The target was a Sel1 repeat protein from Eubacteriales, possibly a single domain of it.

Target sequence: MPRKKQSEIEMLEQEVKRGNIHALYNIGFMYLVGEDVEKDEAKAVQYFKKGCTHQDGRCMQALAMCYRYGDGVEQDESRTLYWLKAGAKIEDPGCMYHYALALLEKDDQSEEAIALMKAAAGKKNKDARTWLKQHGYQQPSLWQRLGGKRT

Starting 91-residue minibinder: SSRPYGGGFMTEEDAELIKKIIRRMRGLPSSPRVRRLLDELERAVDRDPERVIELLEQLIEEGEPNPYLIPMFTAILRALEKRKRRLARAQ

This is the structural model for those sequences.
């Protein structure tokens, strides 16, 4: 059964069929920019939406940004917030961070936003850790609390 | 530049997409180093595809933290490198 060289898109779609739903995120960005395929932002959105039905937080984050910038969909900040909040609810650290930022634009003292930043930092989100440090919410490290006093 | 624009691995569509991403990143808080890299990228995008590759690598490595715009640059970089390799093999 001879075949032409299989494209990277075809290989990634086979990974989706095998249960590797994280390939949907990669396929989405390939269509978004035209990597190995003709650029098609509407198709990128379709792949991100499919990832959202599988509760892939990176796809929720990407779909939210498609609505924020109007890439493949009409720009819509309400839908941006919807998908960032959905990703935050499933504890995706990137969505937690970006939803927290959206809350802070409405209320720069939002207790919910600060709690989301702390939760995202606890899940090793670098941007949340940086934000907390810059805004004075960084706690001393465990090492520092256990006796690593600095001079 | 050492390579003709449009005759190599980079197209006008690539350049316009990169310019769009630059405009979006300028709308976000960013470090002085990221701002310098964006300035250099904007100067290179229409004339120096090899420099574009170098600058995209540096922007991605800076790790500032847009979870959409940086993955777009990453996908663009992969596309450019693949086309560069394909053209080199075809010669």
């Amino acid at each position: 059964m001879p075949r032409k060289k299989q494209s990277e898109i075809e290989m990634l779609e086979q990974e989706v069929k095998r249960g590797n739903i994280h390939a949907l995120y990669n396929i989405g960005f390939m269509y978004l920019v035209g990597e190995d395929v003709e650029k098609d932002e509407a198709k990128a959105v379709q792949y991100f939406k499919k990832g959202c039905t599988h509760q892939d937080g990176r796809c929720m984050q990407a779909l939210a940004m498609c609505y924020r910038y109007g890439d493949g969909v009409e720009q819509d900040e309400s839908r941006t917030l919807y998908w960032l909040k959905a990703g935050a609810k499933i504890e995706d650290p990137g969505c937690m961070y970006h939803y927290a930022l959206a809350l802070l634009e409405k209320d720069d003292q939002s207790e919910e936003a600060i709690a989301l930043m702390k939760a995202a930092a606890g899940k090793k989100n670098k941007d949340a850790r940086t934000w907390l440090k810059q805004h004075g919410y960084q706690q001393p490290s465990l090492w520092q609390r256990l006796g690593g006093k600095r001079t | 530049s050492s390579r003709p624009y449009g005759g190599g691995f980079m197209t006008e569509e690539d350049a316009e997409l990169i310019k769009k991403i630059i405009r979006r990143m300028r709308g976000l808080p960013s470090s002085p180093r990221v701002r310098r890299l964006l300035d250099e990228l904007e100067r290179a995008v229409d004339r120096d595809p090899e420099r574009v590759i170098e600058l995209l690598e540096q922007l991605i490595e800076e790790g500032e933290p847009n979870p959409y715009l940086i993955p777009m640059f990453t996908a663009i970089l992969r596309a450019l490198e693949k086309r560069k390799r394909r053209l080199a093999r075809a010669q």

The site centered on a hydrophobic patch formed by target Phe29, Leu32, Val33, Ala62, Met65, Cys66 and Tyr69, bordered by acidic Glu8, Glu35, Asp36, Glu41 and Asp71. The binder faced it mainly with helices 2 and 5. All structures and binding effects here were computed, and none was measured. Each variant was built on, and compared with, the best design so far, called the incumbent. Mutations always refer to the binder.

## Variant 1

With p.Arg24Met/p.Asn66Thr/p.Ile76Met, predicted affinity fell sharply. No reliable binding mode emerged. In helix 2, Arg24 had rested against target Tyr69 and formed a salt bridge with Asp71, which neutral methionine cannot do. That loss was a plausible cause, although the loop mutation at 66 and the replacement of Ile76, which had touched target Val33, could have contributed.

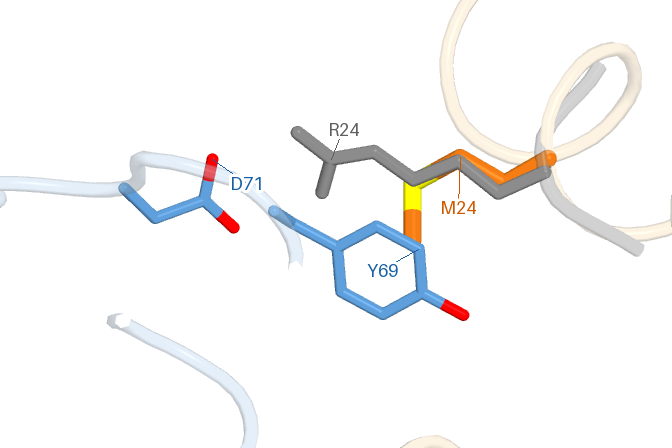
p.Arg24Met overlaid on the earlier pose near target Tyr69 and Asp71, with the old side chain gray, the new one orange and target residues blue. The close-ups each come from a single predicted structure, whose polar contacts are dashed; the discussion ignores those that don't recur across predictions.

## Variant 2

By the model, p.Glu13Ala/p.Arg24Lys/p.Lys82Glu was far less likely to bind. The binder could not be placed with confidence. Lysine kept the charge at 24 but lacked arginine's flat, hydrogen-bonding guanidinium group. In helix 5, Lys82 had paired with target Glu8, Glu35 and Asp36, which would probably repel a glutamate. Glu13 had only grazed the target.

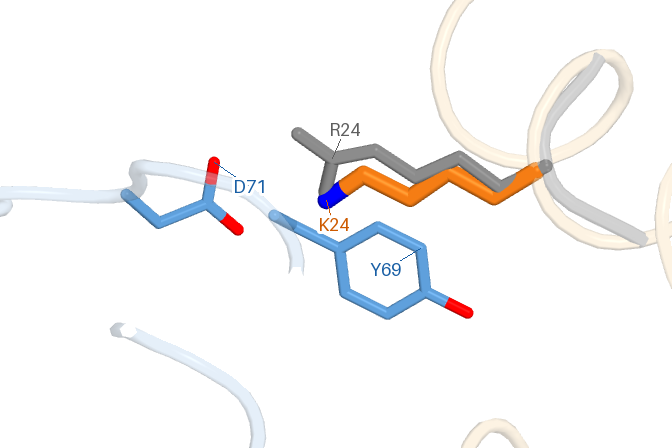
p.Arg24Lys overlaid on the earlier pose near target Tyr69 and Asp71.

## Variant 3

Predicted affinity was much lower for p.Lys20Arg/p.Arg24Leu/p.Pro67Ser. Its position on the target was uncertain. Arginine preserved the charge with which Lys20 had engaged target Glu41, whereas leucine removed the charge facing Asp71. Loop residue Pro67 had contacted target Gln61 and His98. Suspicion again fell on losing Arg24, though that change was not isolated.

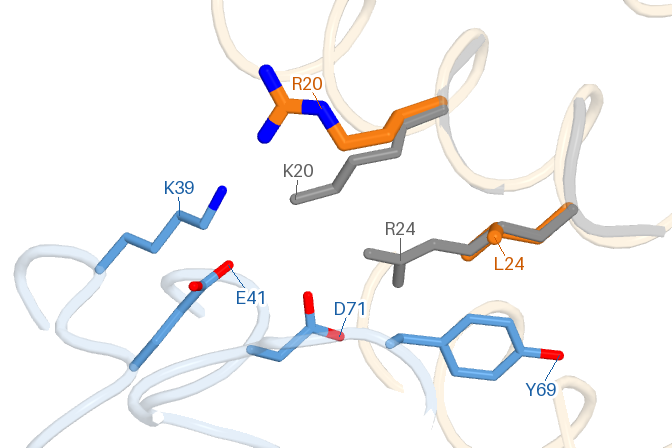
p.Lys20Arg and p.Arg24Leu overlaid on the earlier pose near target Lys39, Glu41, Tyr69 and Asp71.

## Variant 4

The pair p.Gly7Ser/p.Glu61Arg raised predicted affinity and became the incumbent. Neither position, in helices 1 and 4, contacted the target consistently before or after. Elsewhere, Pro67 gained a backbone hydrogen bond to target Tyr25 and left His98, while Ala75 lost contact with target Phe29. These shifts did not clearly explain the gain.

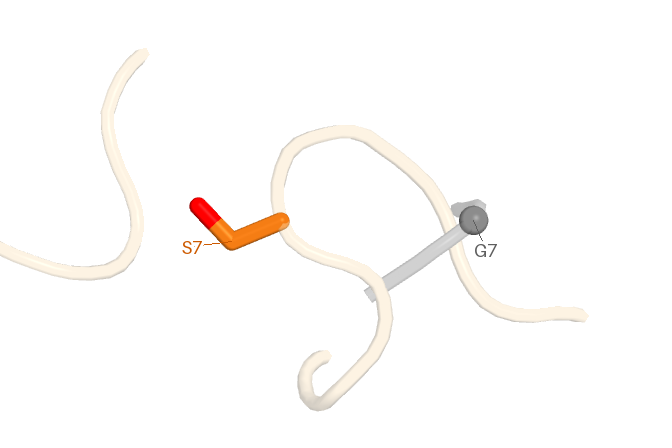
p.Gly7Ser with the old binder overlaid on the new pose and no target residue near enough to draw.

## Variant 5

For p.Glu13Tyr/p.Pro67Ser/p.Met72Ala, predicted affinity dropped steeply. In helix 5, Met72 had covered target Phe29, Leu32 and Val33, and alanine hardly reached that patch. Ser67 lacked the proline's backbone bond to Tyr25. Tyr13 gained a hydrogen bond to target Lys39, and binder Leu28 and Pro29 made new contacts, but these apparently could not offset the losses.

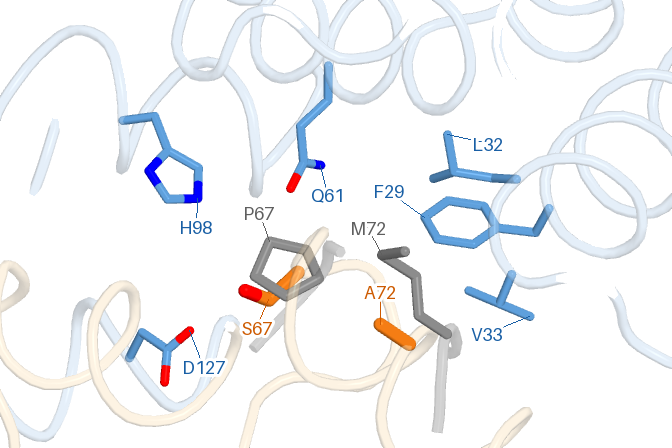
p.Pro67Ser and p.Met72Ala with target Phe29, Leu32, Val33, Gln61, His98 and Asp127.

## Variant 6

Predicted affinity was essentially unchanged by p.Glu13Gln/p.Asn66Gly, so the incumbent stayed. Gly66 made a backbone hydrogen bond to target Asp127, where asparagine had had no steady partner, and Gln13 only brushed Lys39. Binder Leu28, Pro29 and Glu62 also gained contacts. Additional contacts alone did not guarantee improvement.

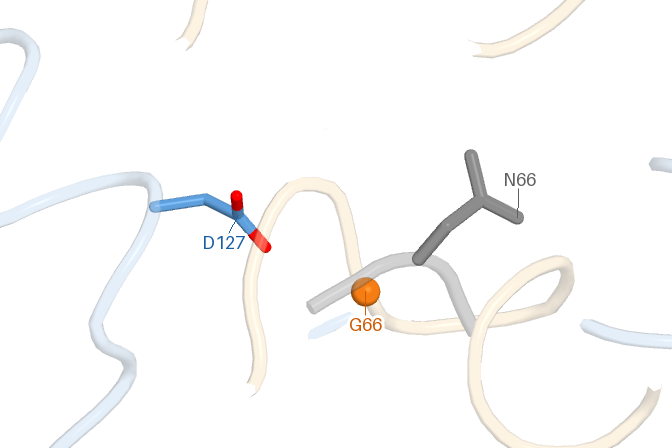
p.Asn66Gly with target Asp127.

## Variant 7

The combination p.Arg24Ile/p.Tyr68Leu/p.Leu69Trp was expected to hurt badly. No dependable complex was obtained. In helix 5, Tyr68 had nestled among target Phe29, Leu32, Ala62, Met65, Cys66 and Tyr69 while hydrogen bonding to Asp71. Neither Leu68 nor Ile24 could offer that aspartate a polar side chain, and Trp69 added bulk next door. Any of these could have mattered.

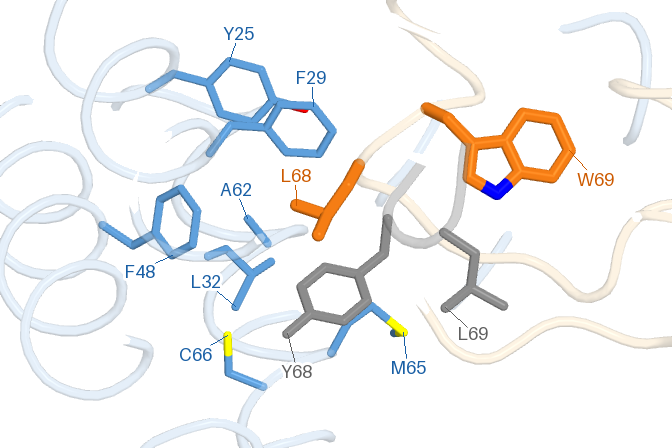
p.Tyr68Leu and p.Leu69Trp with target Tyr25, Phe29, Leu32, Phe48, Ala62, Met65 and Cys66.

## Variant 8

Predicted affinity rose with p.Gly63Ser/p.Asn66Gly/p.Pro71Gly, the next incumbent. Gly66 took over from Pro67 in bonding to target Tyr25 through its backbone. Gly71 gave up most of the proline's contact with Phe29, and Ser63 just reached target Lys126. Binder Leu28 settled against target His98, and Pro29 against Leu101 and Trp131. The glycines may have let the loop and the start of helix 5 seat better, although p.Asn66Gly had brought no gain in variant 6.

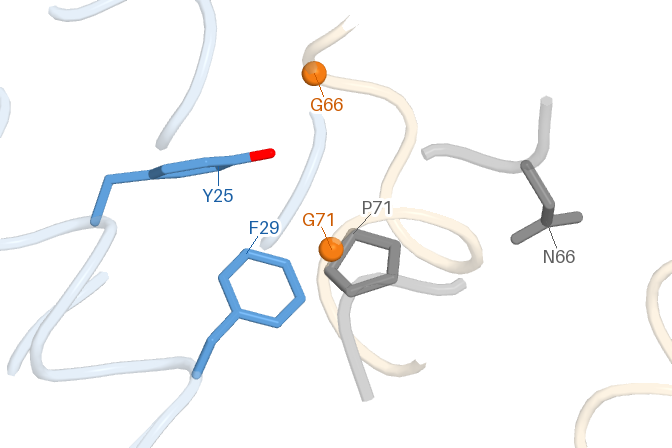
p.Pro71Gly and p.Asn66Gly with target Tyr25 and Phe29.

## Variant 9

The model rated p.Tyr68Ile/p.Ala79Lys much less likely to bind. Ile68 contacted only target Gln61 and Met65, losing most of the tyrosine's pocket and its bond to Asp71. Loop bonds from binder Glu64 and Gly66 also vanished. Farther along helix 5, Lys79 kept the alanine's contact with target Glu35 and bonded to the Val33 backbone, making the underfilled pocket the likelier cause.

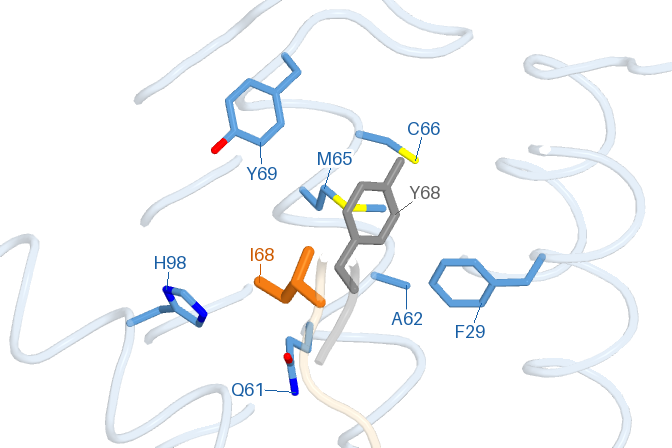
p.Tyr68Ile with target Phe29, Gln61, Ala62, Met65, Cys66, Tyr69 and His98.

## Variant 10

A large fall in predicted affinity followed p.Glu64Ser/p.Met72Val/p.Lys82Glu. Ser64 stayed against target Asn125 and Lys126 but lost the glutamate's hydrogen bond to the Lys126 backbone. The shorter Val72 no longer reached target Leu32, and binder Ile76 left Val33. Glu82 lost the lysine's salt bridges, consistent with repulsion from the acidic border. Each mutation removed something, so none could be singled out.

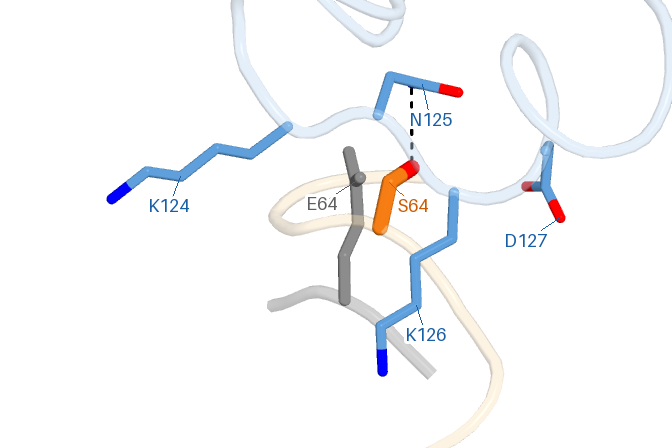
p.Glu64Ser with target Lys124, Asn125, Lys126 and Asp127.

## Variant 11

With p.Ile21Val/p.Ser31Thr/p.Pro67Ser, predicted affinity was higher, and the mutations were carried forward. Position 21, in helix 2, stayed off the target, and loop positions 31 and 67 touched it only lightly. Gly66 switched its backbone bond from target Tyr25 to Gln61, and Glu64 gained contact with Asp127, suggesting a subtle loop adjustment. Ser67 had appeared in variants 3 and 5, so its effect probably depended on the accompanying residues.

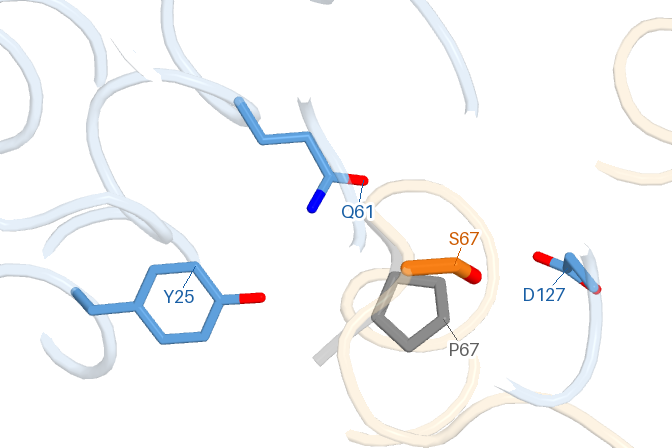
p.Pro67Ser with target Tyr25, Gln61 and Asp127.

## Variant 12

The pair p.Met72Tyr/p.Ala79Ser left predicted affinity about level and was not kept. Tyr72 covered target Phe29, Leu32 and Val33 as methionine had, and added a hydrogen bond to Asp71. Ser79 remained against Glu35, while binder Glu64 and Lys82 lost some packing. Position 72 appeared to tolerate another large side chain that spanned the patch.

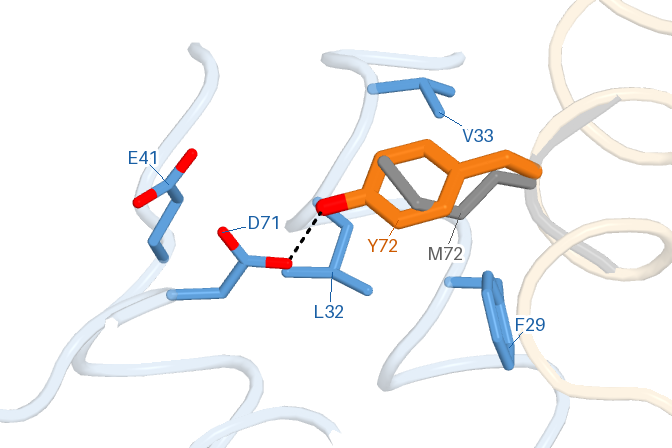
p.Met72Tyr with target Phe29, Leu32, Val33, Glu41 and Asp71.

## Variant 13

The model expected p.Lys20Asp/p.Leu69Lys/p.Ala75Arg to hurt. Asp20 lost the salt bridge to target Glu41. Lys69 traded packing on target Tyr69 for a salt bridge with Asp127. In helix 5, Arg75 kept the alanine's hydrophobic partners and reached target Glu8 and Glu35, while Tyr68 lost contact with Cys66. The new ion pairs, probably exposed to water, seemed insufficient compensation.

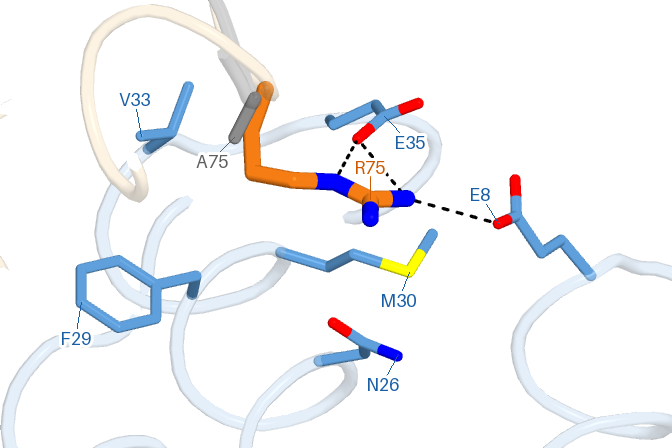
p.Ala75Arg with target Glu8, Asn26, Phe29, Met30, Val33 and Glu35.

## Variant 14

Predicted affinity declined with p.Glu64Leu/p.Ala75Ile. Leu64 kept contact with target Asn125 but lost Asp127, and its side chain could not hydrogen bond to the Lys126 backbone. Ile75 extended the alanine's contacts to target Glu35, yet neighboring Met72 came away from Val33. Crowding on this helix face, the lost loop bond, or both may have been responsible.

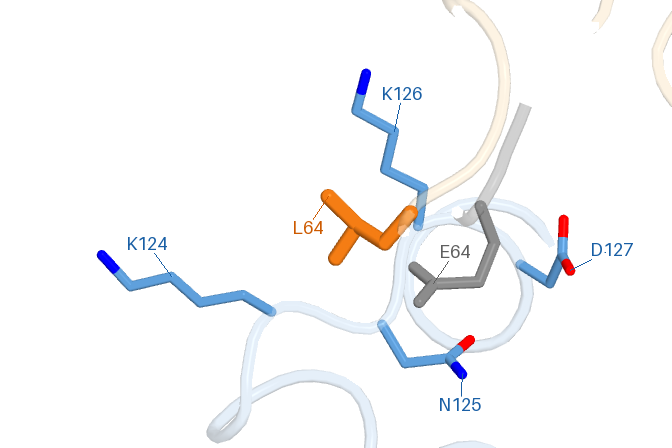
p.Glu64Leu with target Lys124, Asn125, Lys126 and Asp127.

## Variant 15

By the model, p.Glu64Arg/p.Tyr68His/p.Ala75Ser made binding far less likely. No trustworthy arrangement was found, leaving only chemical inference. Histidine was shorter and more polar than the tyrosine in the pocket, arginine reversed the charge beside target Lys126, and serine put a hydroxyl where alanine had met Phe29 and Val33.

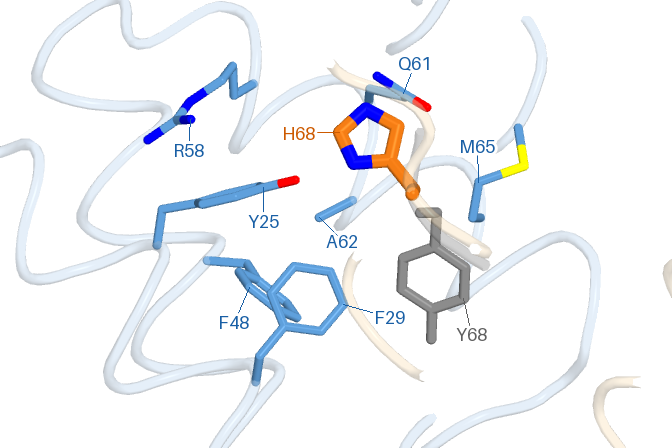
p.Tyr68His overlaid on the earlier pose near target Tyr25, Phe29, Phe48, Arg58, Gln61, Ala62 and Met65.

## Variant 16

Little change in predicted affinity came from p.Asp39Gly/p.Glu64Asp/p.Gly71Ala, and the incumbent remained. Asp64 preserved the hydrogen bond to the target Lys126 backbone, though it lay near like-charged Asp127. Ala71 made firmer contact with Phe29 than glycine had, and position 39, in helix 3, stayed off the target. Either carboxylate seemed adequate at 64.

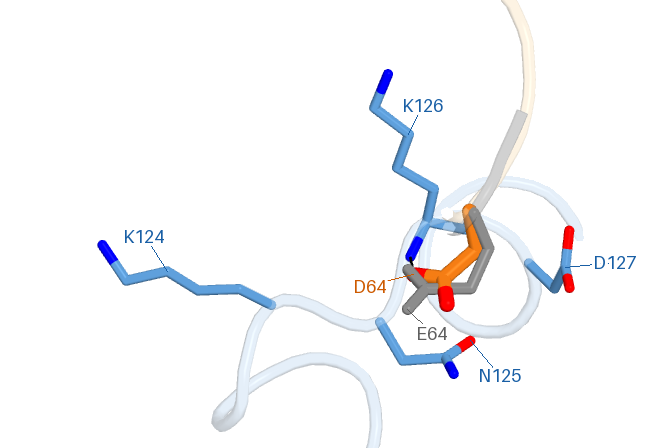
p.Glu64Asp with target Lys124, Asn125, Lys126 and Asp127.

## Variant 17

For p.Glu62Tyr/p.Tyr68Ile, predicted affinity was far lower. Ile68 touched target Phe29, Ala62 and Met65 but missed Leu32, Cys66, Tyr69 and Asp71, and binder Arg61, Leu69 and Ala75 also lost contacts. In helix 4, Tyr62 found no steady partner where glutamate had skimmed target Lys126. Together with variant 9, this suggested that isoleucine could not replace the tyrosine's size and hydroxyl.

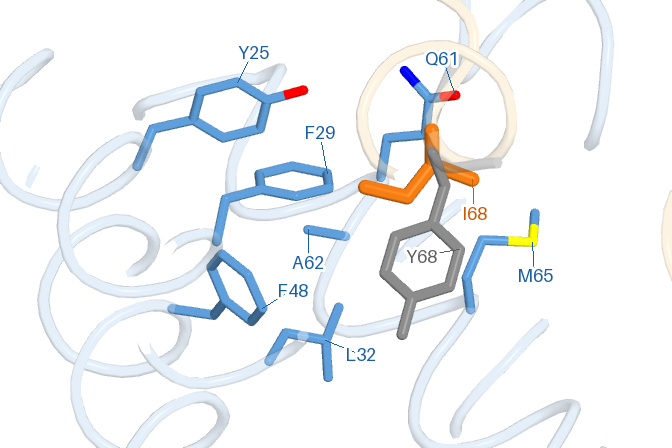
p.Tyr68Ile with target Tyr25, Phe29, Leu32, Phe48, Gln61, Ala62 and Met65.

## What the predictions favored

The best design was variant 11, which included the mutations of variants 4 and 8. Its predicted affinity was far higher than at the start, and its interface was modelled with confidence.

Final sequence: SSRPYGSGFMTEEDAELIKKVIRRMRGLPSTPRVRRLLDELERAVDRDPERVIELLEQLIRESEPGSYLIGMFTAILRALEKRKRRLARAQ

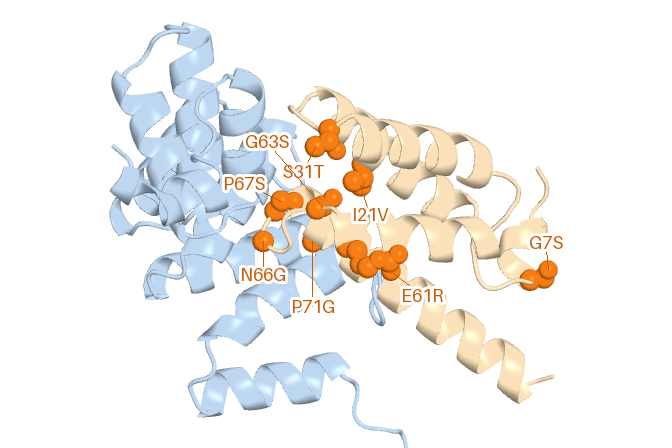
The final complex, with the target pale blue, the binder pale orange and side chains differing from the start as orange spheres.

The predictions favored binder Tyr68 filling the hydrophobic pocket and Arg24 beside it, both engaging target Asp71. Every variant replacing either fared far worse, though always alongside other mutations. They also favored a large hydrophobic side chain at 72, methionine or tyrosine, across target Phe29, Leu32 and Val33, supported by Leu17, a small Ala75 and Ile76.

Around this core, the preferred pattern was positive charge at binder 20, 78, 82 and 86 facing the acidic border, and a carboxylate at 64 bonding to the target Lys126 backbone. Binder Leu28 and Pro29 extended the interface to target His98, Leu101 and Trp131.

The predicted gains came from combined changes at the edge of the interface or away from it, including removal of the prolines at 67 and 71. The predictions argued against replacing Arg24 or Tyr68, shrinking residue 72, enlarging residue 75, dropping the carboxylate at 64, or placing acidic residues at 20 or 82.